# Designing a minibinder against a Heliorestis rhodanese-like protein

A loop proline, flanked in sequence by an aspartate and a tyrosine, marks this site on a rhodanese-like domain-containing protein from Heliorestis. The binder is a helical protein of 92 residues. All structures here are modeled, and every effect on binding is a prediction drawn from them rather than a measurement.

Target sequence: MDLQFFMTVSGTLVIVYIALRYYMGWDLPTITNEQASPLLKGKGSAIILDIRSKEEYKAQRAKNAINIPVKELPQRIEELRKYEDKLIIVMDQKGLGSKKVVRTLIKKDFPYVASFHHGFYA

Starting binder: MSEKEREEKERLKELAKKIRNGEISAEELVRIFKKLSGREIFKIYKMLIEQAPPEKKEKLREYFSFMRQYISLPDLTEEAIKYAEKLLEVLQ

The binder meets the target mainly through helices 3 and 4. Each variant is built from, and compared with, the working design, meaning the best one so far.

## Gln69Trp

Binder Gln69, in helix 4, touches target Pro29 and Val113 and hydrogen-bonds to the Val113 backbone. Where Gln69Trp is made, predicted affinity climbs. The indole contacts target Pro29, Ile31, Leu87 and Ala114, and covering this nonpolar patch probably outweighs the lost hydrogen bond. The variant becomes the working design.

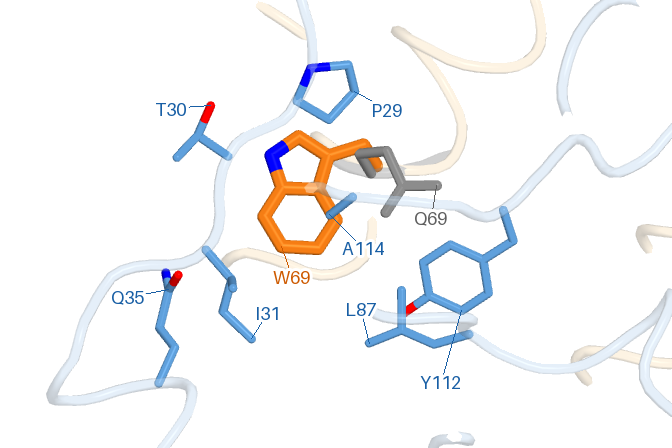
Gln69Trp near target Pro29, Ile31, Leu87 and Ala114, with the old side chain gray, the new one orange and target residues blue. In every panel, a dashed line is a polar contact in that particular model; only those that persist from model to model count as bonds in the text.

## Phe42Tyr/Leu73Phe

Binder Phe42, in helix 3, rests against target Glu84, Asp85 and Pro111, while Leu73, in a loop, touches target Gln35. The pair leaves the binder's modeled hold about as it was. Tyr42 adds hydrogen bonds to Glu84 and the target's Asp109 backbone, Phe73 stays on Gln35, and binder Ser72 stops packing against target Tyr112. Neither mutation is kept.

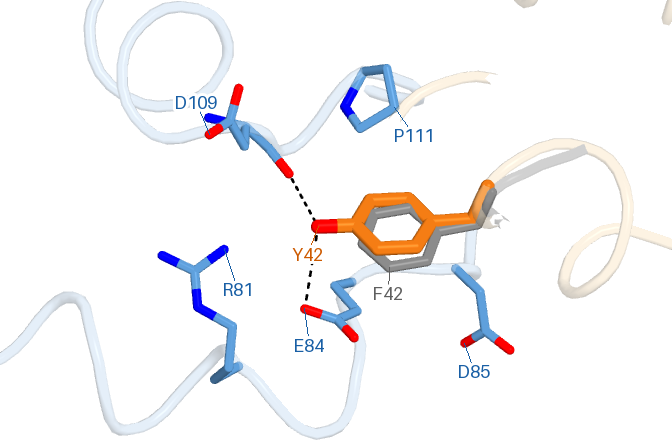
Phe42Tyr with target Glu84, Asp85, Asp109 and Pro111.

## Ile49Pro

Binder Ile49, in helix 3, only grazes target Asp109. For Ile49Pro, the model expects binding to fall sharply. Pro49 has no lasting target contact, and the binder shifts, with its Glu58 forming a salt bridge to target Lys107. Proline lacks the backbone NH a helix needs, so distortion is the likely cause.

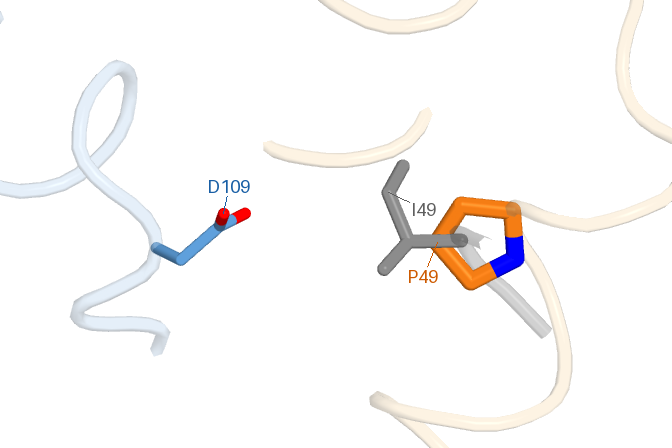
Ile49Pro beside target Asp109.

## Glu40Gln/Phe66Asn

Binder Glu40, in helix 3, makes no consistent target contact, whereas Phe66, in helix 4, covers target Asp27, Leu28 and Pro29. This variant is predicted to lose affinity. Gln40 remains out of contact, Asn66 trades the packing for a hydrogen bond to the Asp27 backbone, and binder Ser65 loses its bond to the target's Pro111 backbone. The loss cannot be assigned to either mutation alone.

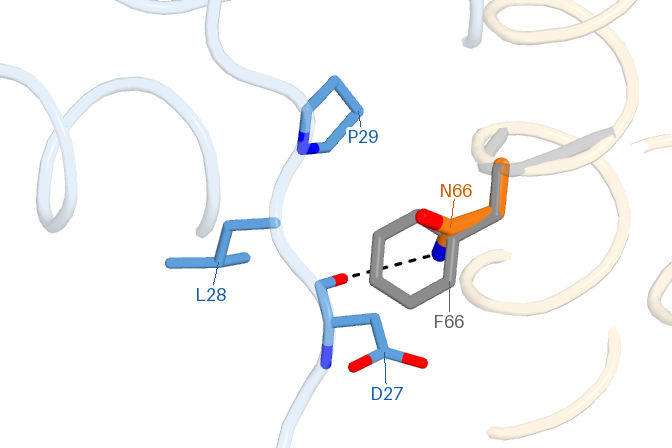
Phe66Asn near target Asp27, Leu28 and Pro29, with the old binder laid onto the new pose.

## Phe42Pro/Arg61Asn

Binder Phe42 lies against target Glu84, Asp85 and Pro111. Arg61, in helix 4, runs along target Ile106 and Lys107 and forms a salt bridge with Asp109. Where both are replaced, predicted affinity drops steeply, and the binder cannot be placed reliably. A proline within helix 3 and the removal of the arginine are both plausible causes.

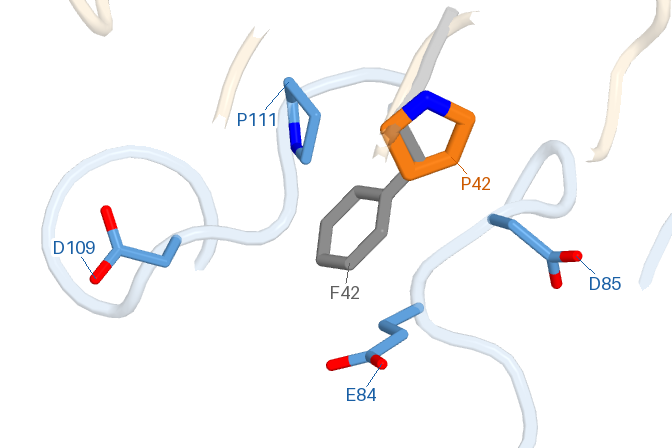
Phe42Pro near target Glu84, Asp85, Asp109 and Pro111, with the variant laid onto the earlier design's pose.

## Leu73Phe

Binder Leu73 touches target Gln35. Leu73Phe alone leaves the computed hold essentially unchanged. The ring also reaches target Leu39, but binder Ser72 no longer packs against target Tyr112, so gain and loss may cancel.

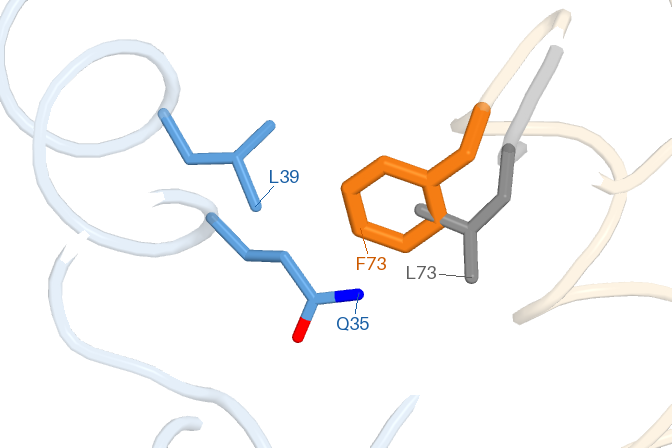
Leu73Phe with target Gln35 and Leu39.

## Phe66Asn/Tyr70Ala

Binder Phe66 covers target Asp27 through Pro29, while Tyr70, also in helix 4, has no regular target partner. For this pair, the model expects binding to hold. Asn66 only brushes Asp27 and Pro29, Ala70 stays clear, and binder Ser65 again loses its hydrogen bond. The ring at 66 thus appears dispensable here, and the contacts do not explain why Glu40Gln/Phe66Asn fares worse.

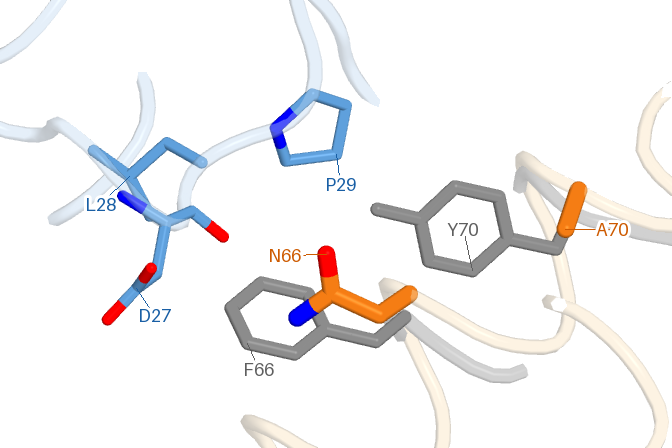
Phe66Asn/Tyr70Ala, with target Asp27, Leu28 and Pro29.

## Ser65Ala

Binder Ser65, in helix 4, touches target Ile106 and Pro111 and hydrogen-bonds to the Pro111 backbone. The Ser65Ala variant should keep the working design's predicted affinity. Ala65 retains only the Ile106 contact. The hydroxyl seems to contribute little, or alanine's preference for helices may compensate.

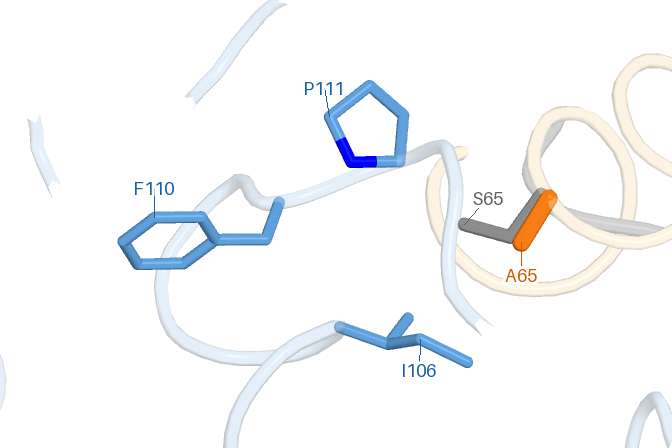
Ser65Ala with target Ile106, Phe110 and Pro111.

## Phe42Tyr

Binder Phe42 sits against target Glu84, Asp85 and Pro111. Where Phe42Tyr is made alone, modeled affinity is preserved. Tyrosine keeps that packing and hydrogen-bonds to Glu84 and the target's Asp109 backbone. These bonds may merely repay the cost of stripping water from the polar groups.

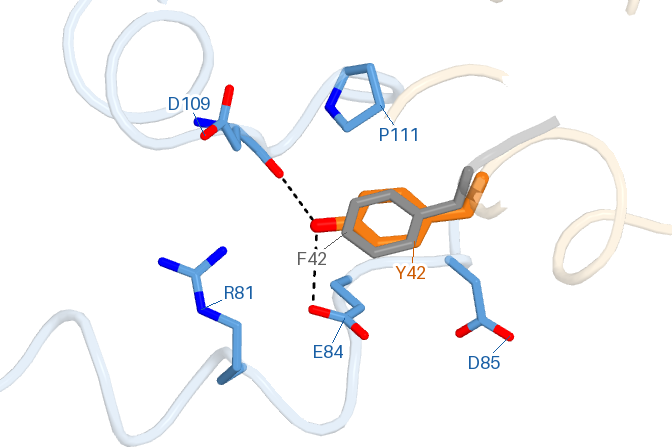
Phe42Tyr among target Arg81, Glu84, Asp85, Asp109 and Pro111.

## Arg61Val

Binder Arg61 lies along target Ile106 and Lys107 and pairs with Asp109. Arg61Val leaves the predicted hold far looser, with no dependable binding geometry. Valine is short, uncharged and a poor helix former. Since Phe42Pro/Arg61Asn also fares badly, arginine's reach and positive charge probably help anchor the binder.

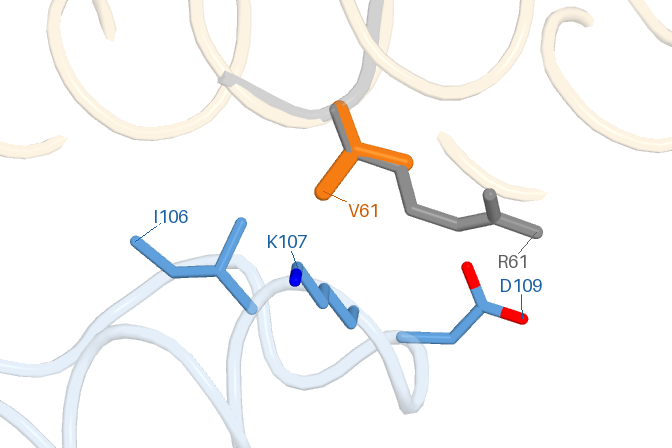
Arg61Val near target Ile106, Lys107 and Asp109, with the variant laid onto the earlier design's pose.

## Gly38Asn

Binder Gly38, in helix 3, has only a glancing contact with target Asp85. For Gly38Asn, the model expects binding to stay level. Asn38 meets target Tyr112 and binder Trp69 reaches target Leu39, while binder Ser72 loses its hydrogen bond to Tyr112. The exchange appears roughly even.

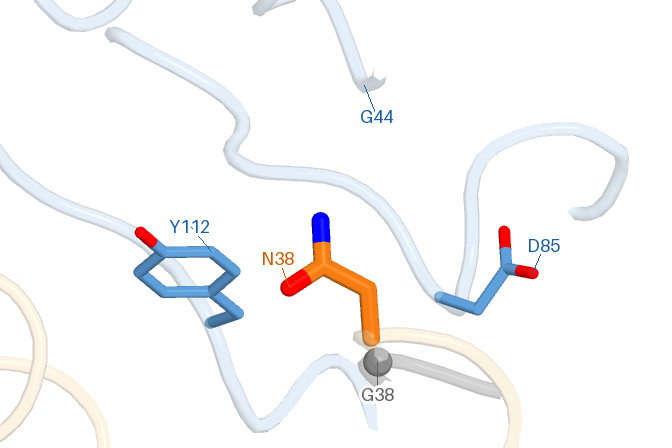
Gly38Asn with target Gly44, Asp85 and Tyr112.

## Ser72His

Binder Ser72, in helix 4, both touches and hydrogen-bonds to target Tyr112. The Ser72His variant is expected to lose affinity. His72 makes only faint contact with the tyrosine. Earlier variants give up either the bond or the packing without penalty, so the cost may come from weakening both, or from histidine's bulk.

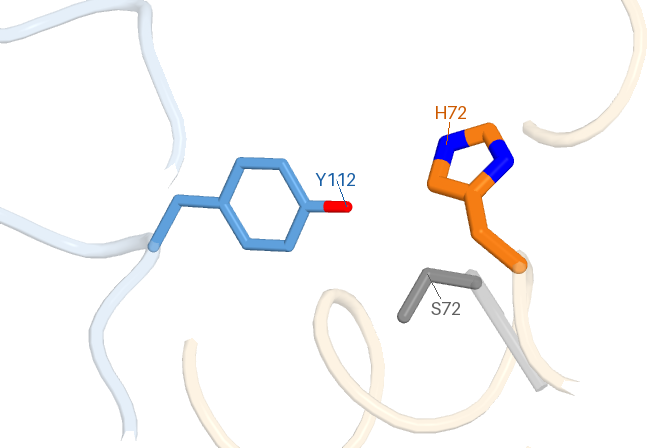
Ser72His beside target Tyr112.

## Gly38Asn/Phe42Tyr

Binder Gly38 skims target Asp85, and Phe42 contacts Glu84, Asp85 and Pro111. Where these mutations are combined, predicted affinity is maintained. Tyr42 repeats its hydrogen bonds, while Asn38 only brushes Asp85 and target Tyr112. Neither helps separately, and together they show no sign of cooperating.

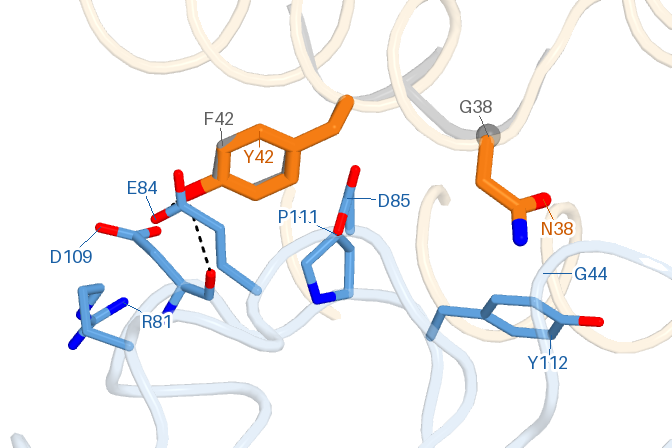
Gly38Asn/Phe42Tyr with target Glu84, Asp85, Asp109, Pro111 and Tyr112.

## Phe66His

Binder Phe66 lies over target Asp27, Leu28 and Pro29. Phe66His leaves the modeled hold much as before. His66 keeps the Pro29 contact and hydrogen-bonds to the Asp27 backbone, while binder Ser65 loses its own hydrogen bond. This target loop apparently accepts a polar partner.

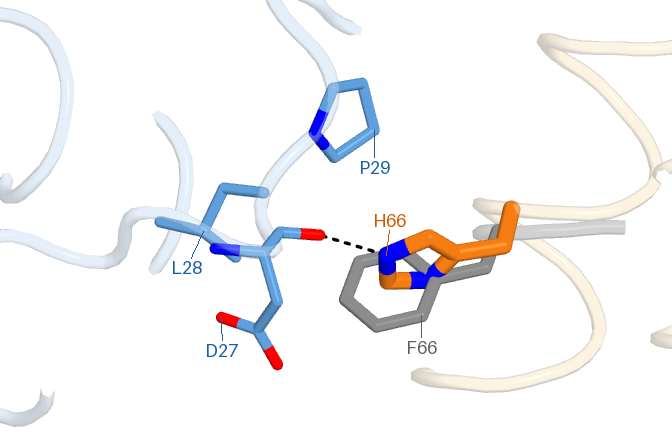
Phe66His with target Asp27, Leu28 and Pro29.

## Gly38Asn/Leu73Phe

Binder Gly38 is at the fringe of target Asp85, and Leu73 meets target Gln35. For this pair, the model expects little change in binding. Asn38 contacts target Tyr112 and Phe73 extends to target Leu39, but binder Ser72 loses its packing against Tyr112. Contacts again seem to be redistributed without net benefit.

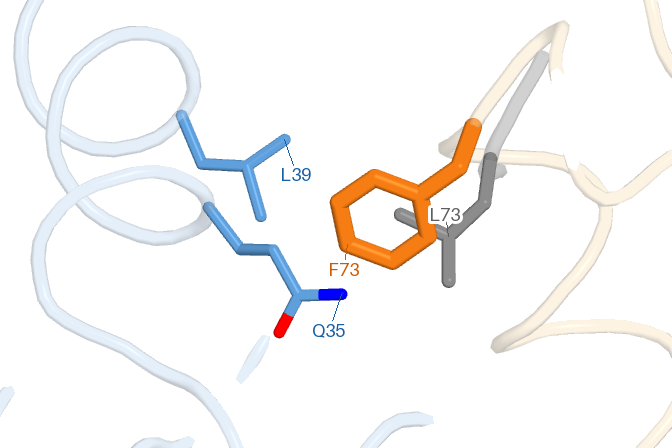
Leu73Phe beside target Gln35 and Leu39.

## Phe66Lys/Ser72Leu

Binder Phe66 covers target Asp27 through Pro29, and Ser72 hydrogen-bonds to target Tyr112. This variant is predicted to lose a great deal of affinity. Lys66 bonds only to the Asp27 backbone, Leu72 touches Tyr112 without a hydrogen bond, and binder Phe64 leaves target Pro111. Crowding at 72 would fit the Ser72His result, but neither mutation is tested alone.

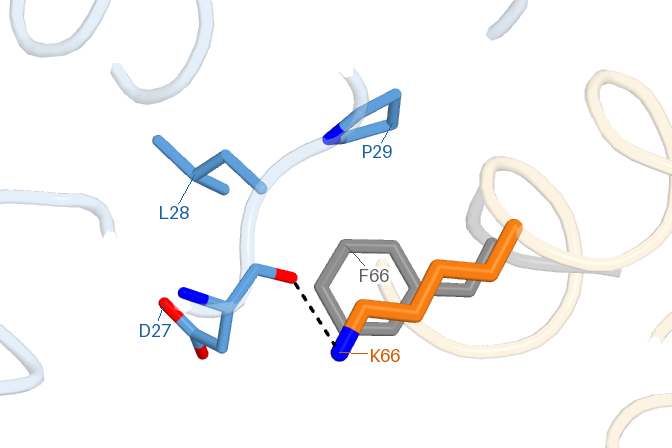
Phe66Lys near target Asp27, Leu28 and Pro29.

## Phe42Tyr/Trp69Phe

Binder Phe42 contacts target Glu84, Asp85 and Pro111, while Trp69 covers target Pro29, Ile31, Leu87 and Ala114. Where both mutations are made, predicted affinity climbs. Tyr42 forms its hydrogen bonds to Glu84 and the Asp109 backbone, and Phe69 keeps Pro29, Ile31 and Ala114 but gives up Leu87.

The smaller ring may seat more comfortably. However, although Phe42Tyr alone is neutral, Trp69Phe is never tested separately, so the gain belongs to the pair. Both are carried forward.

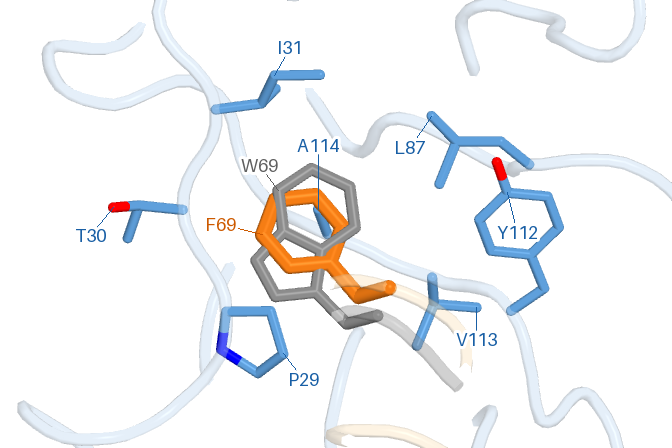
Trp69Phe with target Pro29, Ile31, Leu87 and Ala114.

## The resulting design

The best design overall differs from the start by Phe42Tyr/Gln69Phe. It is predicted to bind more tightly, with a confidently modeled interface.

Final binder: MSEKEREEKERLKELAKKIRNGEISAEELVRIFKKLSGREIYKIYKMLIEQAPPEKKEKLREYFSFMRFYISLPDLTEEAIKYAEKLLEVLQ

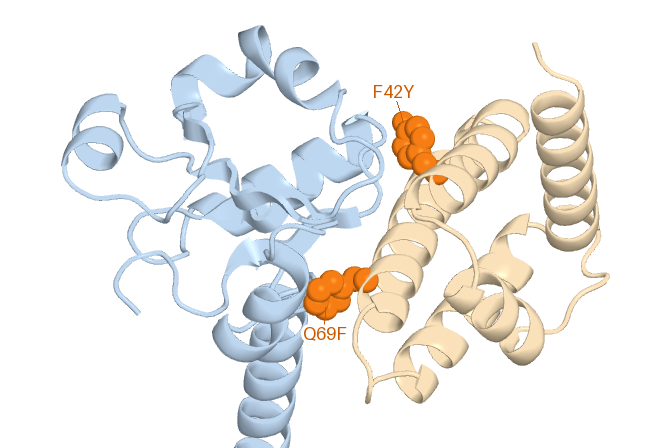
The whole final complex, with the target pale blue, the binder pale orange and side chains that differ from the start as orange spheres.

## What this target wants from a binder

The predictions favor an aromatic ring at binder position 69, over the nonpolar patch around target Pro29, Ile31 and Ala114. The best combination is Phe69 with Tyr42, whose ring meets target Pro111 and whose hydroxyl suits the polar groups nearby.

They also favor a long, positive side chain at 61, where arginine pairs with target Asp109, and a small serine at 72 beside target Tyr112. Binder Arg39 and Lys46 form further salt bridges with the site's acidic residues, and Tyr45 and Phe64 rest against Pro111, though no variant tests these positions.

Binder positions 38, 65, 66 and 73 tolerate some substitutions, but new contacts there bring no predicted gain. The predictions argue against proline within helix 3, short neutral replacements for Arg61 and bulkier side chains at 72.